Designing a minibinder for a HIT family protein

The target was a histidine triad (HIT) family protein from Actinomycetes, or possibly one domain of it.

Target sequence: MGSVFSAIINGDLPGRFVWEDEDVVAFLTIAPITQGHTLIVPRKEVDHWQEVDGELWTKVMDVARIVGQAVRPAFDAPRAGLLIAGLEVPHLHVHVFPAYDLGDFNISNANPDPSQESQDDAMTKLRGALRDLGYANNVPD

Starting binder, 80 residues: RKKKKIISPEILDIVKEYIESLIPLLRRKYARLAKEAGKKSIKDIFSLEKFKDWLDNRFGLKDNLSEEELKELYEKIVSN

Computed backbone of the complex, before any changes:
């Protein structure tokens, strides 16, 4: 059996998706550092980012870049933060989130219990921003 | 909302490991909130029922864990 992210991707567990393509998905983390904190995840279960096939790596990071473009306007943020940690789930995931100060780059500051309303709002805003950027074909309805 | 899924034992084990990785975050958040509310422990503001709601809202797992498993995970969050 695969990772918890594979279970989300396969539909066995719920997820708030904002991007889907053949190789990569993006969905909100259940423990956001800031509202809009998104995980960019390859469908293929690979653990260490430095060991991923170069072509797949490029696809993952291109989606991370695009989600970063959406995050700033969607949440009126001064920056889009980007990091990879990998210590909690052995499935490559790139963190992209609205960044307001340096403390937002500390995963230990994440909120493990955001309201469902806040997460639904974040998903709606990100989906809208991605559509506005011209990526409607990759945004779930 | 009560959308219950039948979760395979293998997926359930994976989700339990993920929940355990989130325990430090839950402890940190609720220890801070308890202090702000003038309470002495996490248990004073984070009940077993709130933990069950947390599980259900995120994973749909409230009824997939035995009462013993639920209490075991919960105690890791609320224990001092």
């Amino acid at each position: 059996m695969g990772s918890v992210f594979s279970a989300i991707i396969n539909g066995d567990l719920p997820g708030r998706f904002v991007w889907e393509d053949e190789d990569v998905v993006a969905f909100l983390t259940i423990a956001p550092i800031t509202q809009g904190h998104t995980l960019i995840v390859p469908r293929k279960e690979v653990d260490h980012w430095q060991e991923v096939d170069g072509e797949l790596w490029t696809k993952v990071m291109d989606v991370a870049r695009i989600v970063g473009q959406a995050v700033r306007p969607a949440f009126d943020a001064p920056r889009a933060g980007l990091l990879i940690a990998g210590l909690e789930v052995p499935h490559l995931h790139v963190h992209v989130f609205p960044a307001y100060d340096l403390g937002d780059f500390n995963i230990s500051n994440a909120n493990p219990d955001p309201s469902q309303e806040s997460q639904d709002d974040a998903m709606t805003k990100l989906r809208g921003a991605l559509r506005d950027l011209g990526y409607a074909n990759n945004v779930p309805d | 909302r009560k959308k219950k899924k039948i979760i395979s034992p293998e997926i359930l084990d994976i989700v339990k490991e993920y929940i355990e990785s989130l325990i430090p975050l839950l402890r940190r958040k609720y220890a801070r909130l308890a202090k702000e509310a003038g309470k002495k422990s996490i248990k004073d503001i984070f009940s077993l029922e709130k933990f069950k709601d947390w599980l259900d809202n995120r994973f749909g797992l409230k009824d997939n864990l035995s009462e013993e498993e639920l209490k075991e995970l919960y105690e890791k969050i609320v224990s001092n």

The site combined the target's N-terminal region, around V4 and L13, with loops bearing I30 and V89 and a stretch from I107 to Q116. The binder met it mainly through two helices. Every judgment of binding here rests on computed structures and outcomes, with nothing measured by experiment. Each variant was made from, and compared with, the best design so far, called the incumbent.

E10→M/I14→D, in the binder's first helix, produced predicted binding equivalent to that of the starting design. Methionine lay against target M1, as glutamate had. Aspartate kept isoleucine's contacts with target S3 and V4 but lost M1 and G2. Gains elsewhere, including binder I11 against target A7, may have offset the losses. Neither edit was kept.

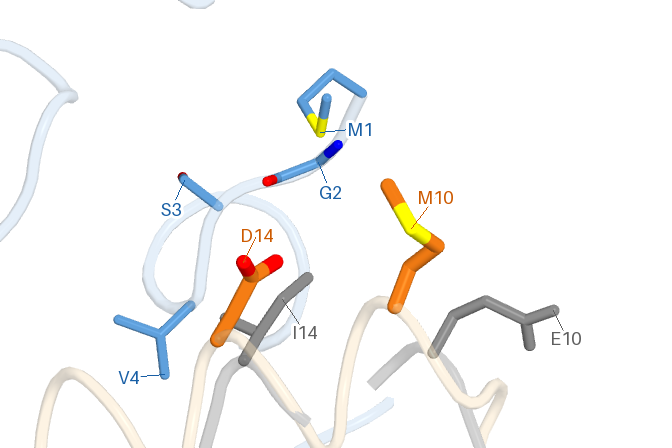
I14→D and E10→M near target M1, G2, S3 and V4, with old side chains gray, new ones orange and target residues blue. Each close-up shows one of several predicted models, with close polar atoms joined by dashes; some don't hold up in repeat predictions, and the text doesn't count them.

The E10→R/R58→L variant's predicted affinity stayed about level with the incumbent's. R10 only grazed the target's N-terminus. In the second helix, leucine preserved R58's packing against target I30 but gave up a salt bridge to D113 and a hydrogen bond to the P114 backbone. Binder K29 formed its own salt bridge to target D113, perhaps compensating. The incumbent stood.

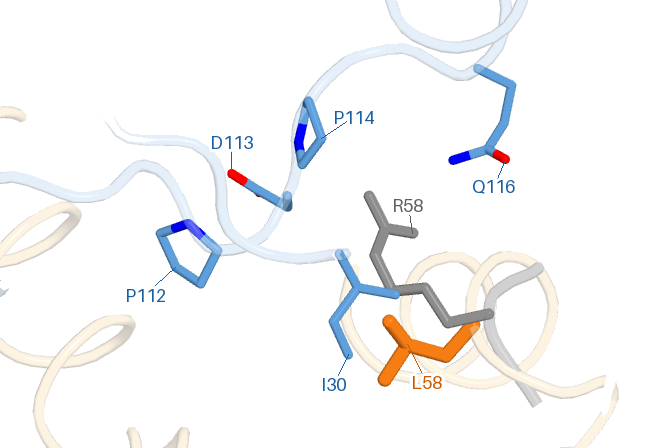
R58→L with target I30, P112, D113, P114 and Q116.

Swapping in R28→H/K50→A left a binder predicted to be weaker, and the pair was dropped. R28, in the first helix, had hydrogen-bonded to target N109 and the backbone of S108, whereas the shorter histidine made no lasting contact. Alanine removed a faint contact between K50, in the second helix, and target D113. The lost hydrogen bonds seemed the likelier cause, though the edits were not separated.

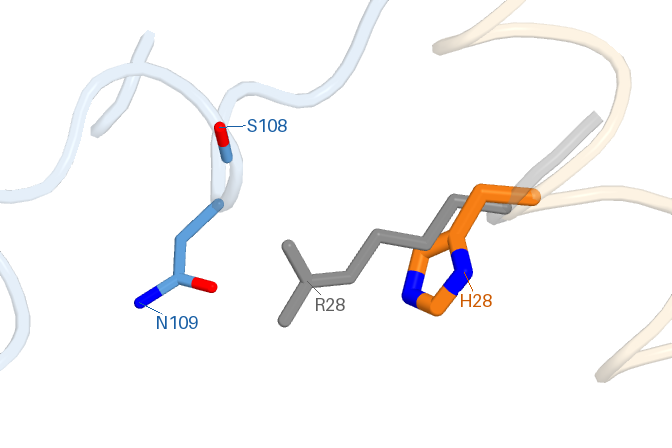
R28→H beside target S108 and N109.

Under L26→H/F59→M, modelled binding was far worse, and the incumbent remained. Histidine in the first helix still met target P112, and methionine in the second still met target I30, although binder R58 lost its contact with I30. A polar ring may have suited the proline surface less well than leucine did, but the contacts did not explain so large a decline.

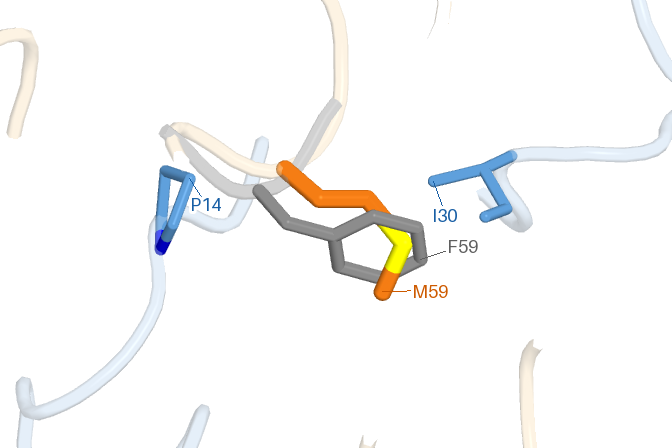
F59→M near target P14 and I30.

The computed outcome for Y18→R/L25→I, both in the first helix, was strongly negative for binding. Tyrosine had spanned three hydrophobic target residues, V4, I30 and V89. Arginine lost I30 while gaining a salt bridge to target E88. Isoleucine, which branches nearer the backbone than leucine, kept target P112 but lost S108 and A110. The new charge pair apparently could not repay the lost packing, and both edits were discarded.

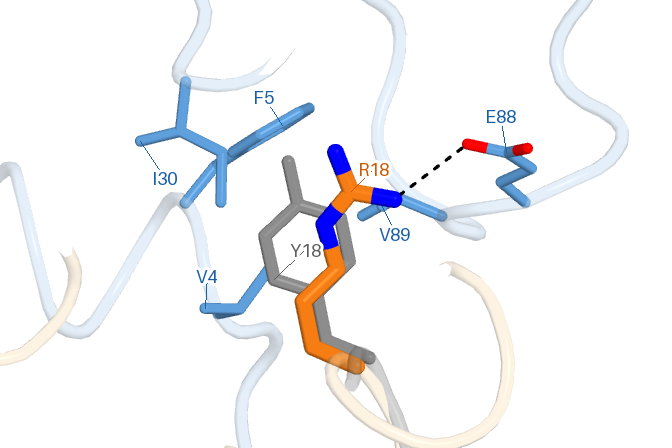
Y18→R among target V4, F5, I30, E88 and V89.

K5→E/E10→R gave about the same predicted binding as the incumbent and was not adopted. K5, in the binder's opening loop, had touched target D12 and hydrogen-bonded to the G11 backbone. Glutamate did neither, while R10 preserved the contact with target M1. This suggested that the lysine's interactions contributed little.

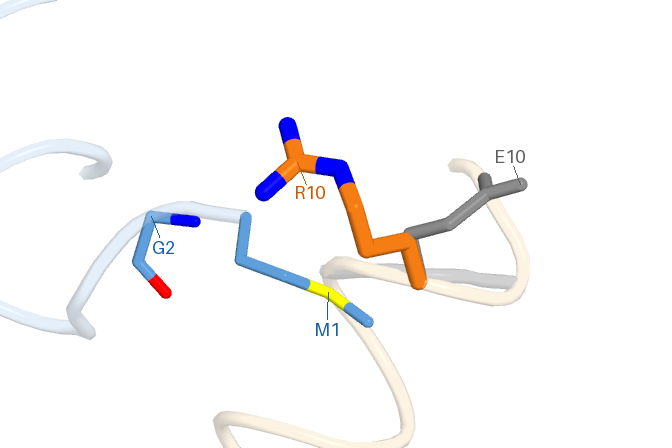
E10→R beside target M1 and G2.

The I14→L/L26→F variant's predicted affinity rose above the incumbent's, and both first-helix edits were carried forward. Leucine kept target G2, S3 and V4 while releasing M1. The larger phenylalanine extended position 26's packing from target P112 to D113, whose salt bridge passed from binder R58 to K29. A better fit at position 14, broader aromatic packing or both could have accounted for the gain.

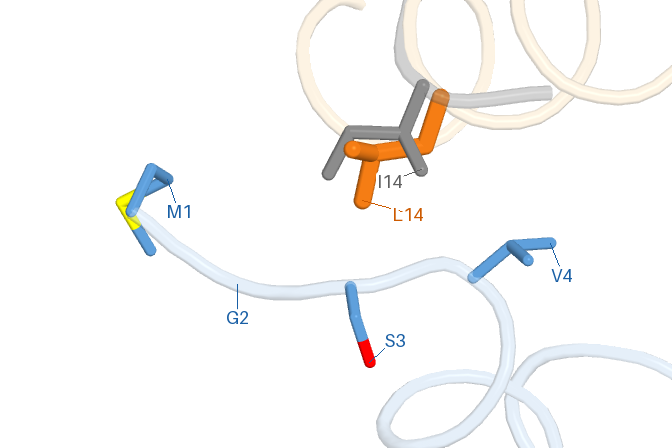
I14→L against target M1, G2, S3 and V4.

Introducing L14→M/N57→P weakened predicted binding relative to the new incumbent, so neither edit was retained. Methionine touched the same target G2, S3 and V4, and proline met target Q116 as asparagine had, so the contacts offered no explanation. Proline lacks a backbone amide hydrogen and may have strained the second helix.

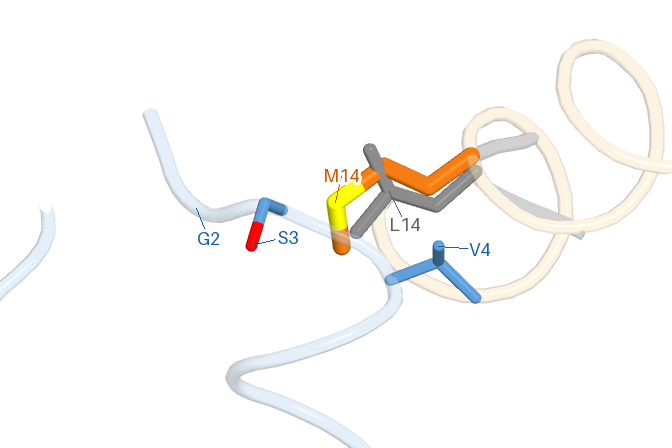
L14→M against target G2, S3 and V4.

With L25→W/W54→I, computed binding was worse, and the incumbent held. W25 kept leucine's contacts, added target A31, E88 and I107, and hydrogen-bonded to the I107 backbone. In the second helix, isoleucine still touched target D113 but, having no indole NH, lost W54's hydrogen bond to the P112 backbone. Either that loss outweighed the added packing, or the bulky W25 fitted less comfortably than its contacts implied.

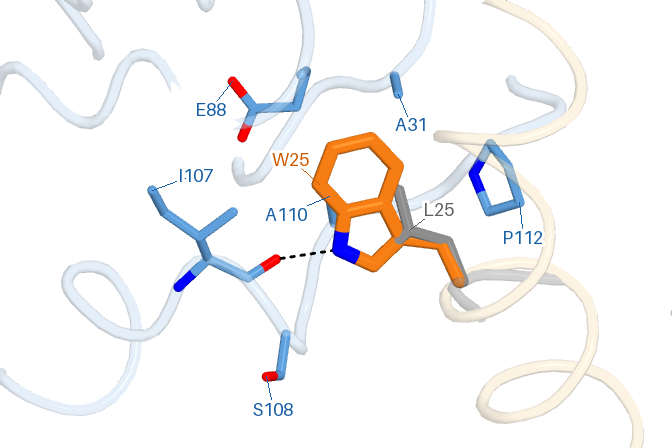
L25→W among target A31, E88, I107, S108, A110 and P112.

Against the incumbent, the computed effect of R28→K/R58→N was positive for binding, and both edits were kept. Lysine preserved the hydrogen bonds to target N109 and the S108 backbone and added one to the S108 side chain. R58, no longer paired with target D113, had sat near the positive target R16. Neutral asparagine removed that likely repulsion and still packed against target I30, which binder W54 now reached too. Either edit could have helped.

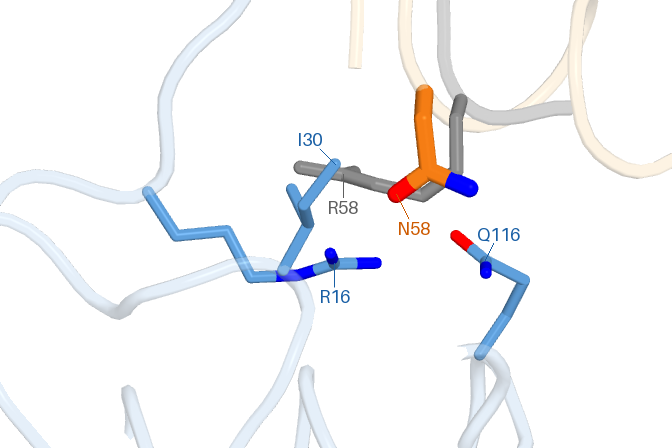
R58→N with target R16, I30 and Q116.

F26→L/F59→L produced modelled binding equivalent to the incumbent's and was set aside. The smaller side chains kept target P112 and I30, respectively, but lost D113 and L13. Binder K29 traded its salt bridge with target D113 for a hydrogen bond to that residue's backbone. Leucine thus seemed adequate at both positions, casting doubt on whether F26 had driven the earlier gain.

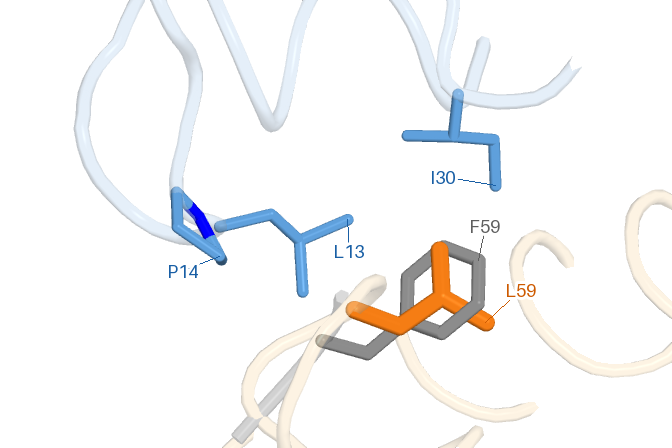
F59→L near target L13, P14 and I30.

The R1→D/K5→D variant's expected affinity remained level with that of the incumbent, which stayed in place. In the binder's opening loop, D1 removed a positive charge near target R16, while D5 lost the contacts with target G11 and D12. Neither aspartate engaged the target steadily. The effects may have cancelled, or this loop may have mattered little.

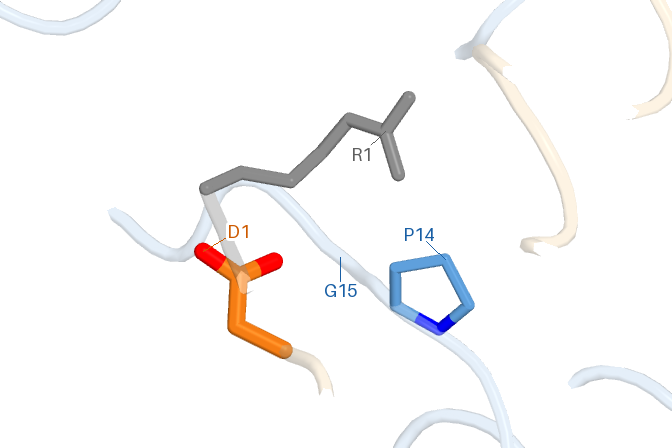
R1→D near target P14 and G15, with the old binder laid onto the new pose.

Swapping in I7→L/K35→R left a binder predicted to be about equally good, and the edits were not kept. In the opening loop, leucine settled against target L13, where isoleucine had only brushed D12 and L13. Position 35, in the first helix, had no stable target contact with either side chain. Firmer packing at this edge apparently added little.

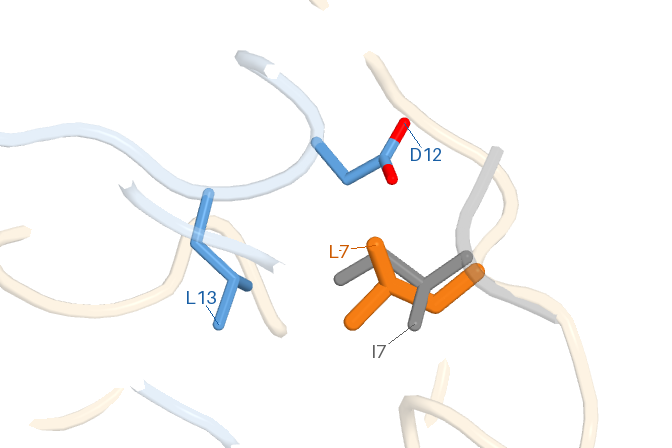
I7→L beside target D12 and L13.

Under Y18→R/Y30→W, predicted binding was worse, and the variant was rejected. R18 again lost target I30, this time without a salt bridge to E88. Farther along the first helix, binder Y30 had packed against and hydrogen-bonded to target D113, and the bulkier tryptophan, lacking a hydroxyl, did neither. Both losses plausibly contributed.

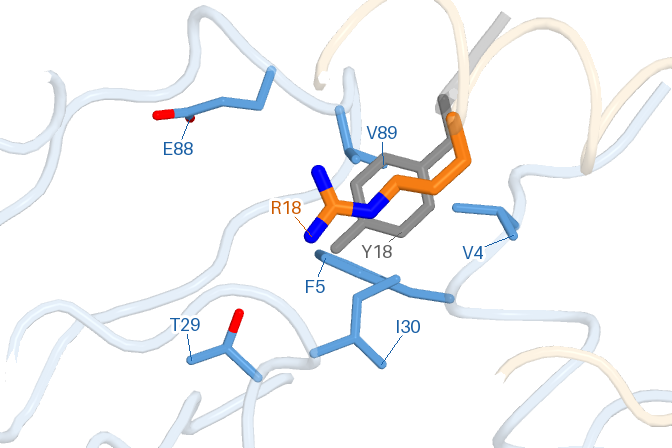
Y18→R among target V4, F5, T29, I30, E88 and V89.

The computed result for F46→L/N58→D was negative for binding, leaving the incumbent unchanged. Leucine removed a slight contact between F46, in a binder loop, and target D113. Aspartate only skimmed target I30, where asparagine had packed, and binder W54 lost I30 as well. A carboxylate may have been poorly suited to this hydrophobic spot, though the loop edit could also have hurt.

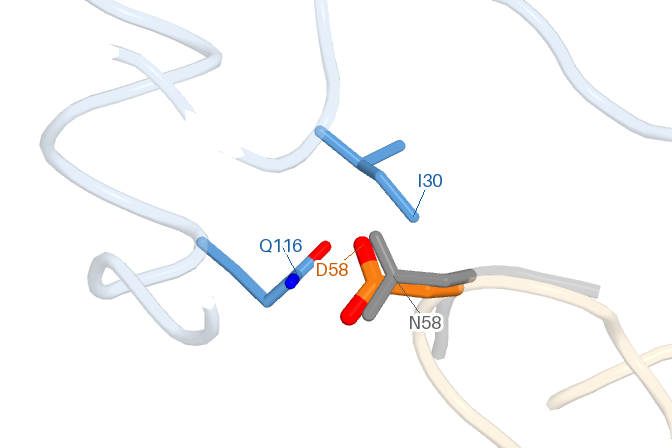
N58→D near target I30 and Q116.

F46→I/K50→Q produced looser predicted binding than the incumbent and was discarded. Both original side chains had only glancing contact with target D113, which their replacements lost, while binder K29 gained packing there. These small changes did not explain the result. Since both variants that replaced F46 fared worse, its ring may have supported the binder's own fold.

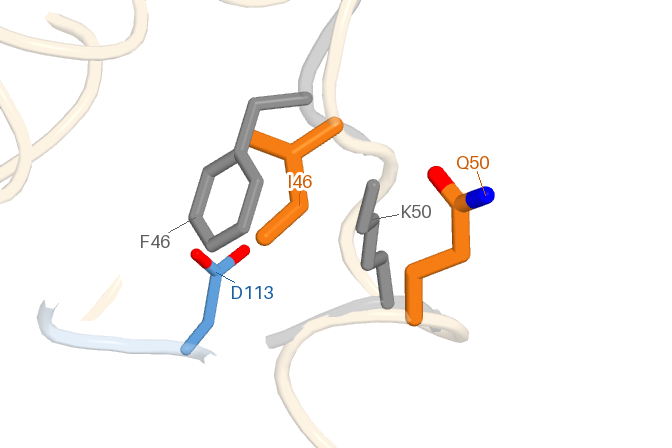
F46→I and K50→Q near target D113.

The best design overall carried I14→L/L26→F/R28→K/R58→N. It was predicted to bind far better than the start, and its interface was modelled with confidence.

Final sequence: RKKKKIISPEILDLVKEYIESLIPLFRKKYARLAKEAGKKSIKDIFSLEKFKDWLDNNFGLKDNLSEEELKELYEKIVSN

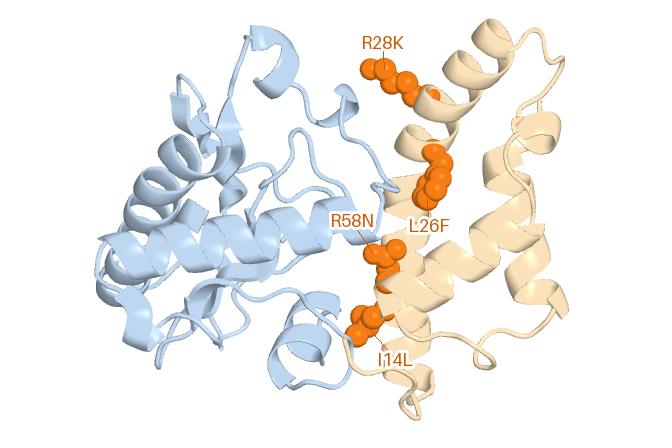
The whole final complex, with the target pale blue, the binder pale orange and side chains that differ from the start as orange spheres.

The predictions favored a hydrophobic face on the binder's first helix: L14 against target G2 to V4, Y18 across target V4, I30 and V89, L25 against target S108, A110 and P112, and phenylalanine or leucine at position 26 against target P112. Beyond that face they favored long hydrogen-bond donors, with K28 reaching target S108 and N109, and K29 and Y30 engaging target D113. On the second helix, W54, a neutral N58 and phenylalanine or leucine at position 59 gathered around target I30, with W54 also bonding to the target's P112 backbone.

Binder positions 1, 5, 7, 10 and 35 tolerated the changes tried. Because edits came in pairs, the cautions remained inferences, but the predictions argued against arginine at 18, histidine at 26 or 28, proline at 57, aspartate at 58, and the tested replacements of L25, Y30, F46 and W54. In these models, gaining a salt bridge or broader packing did not pay when it came with the loss of Y18's contact with target I30 or W54's hydrogen bond to target P112.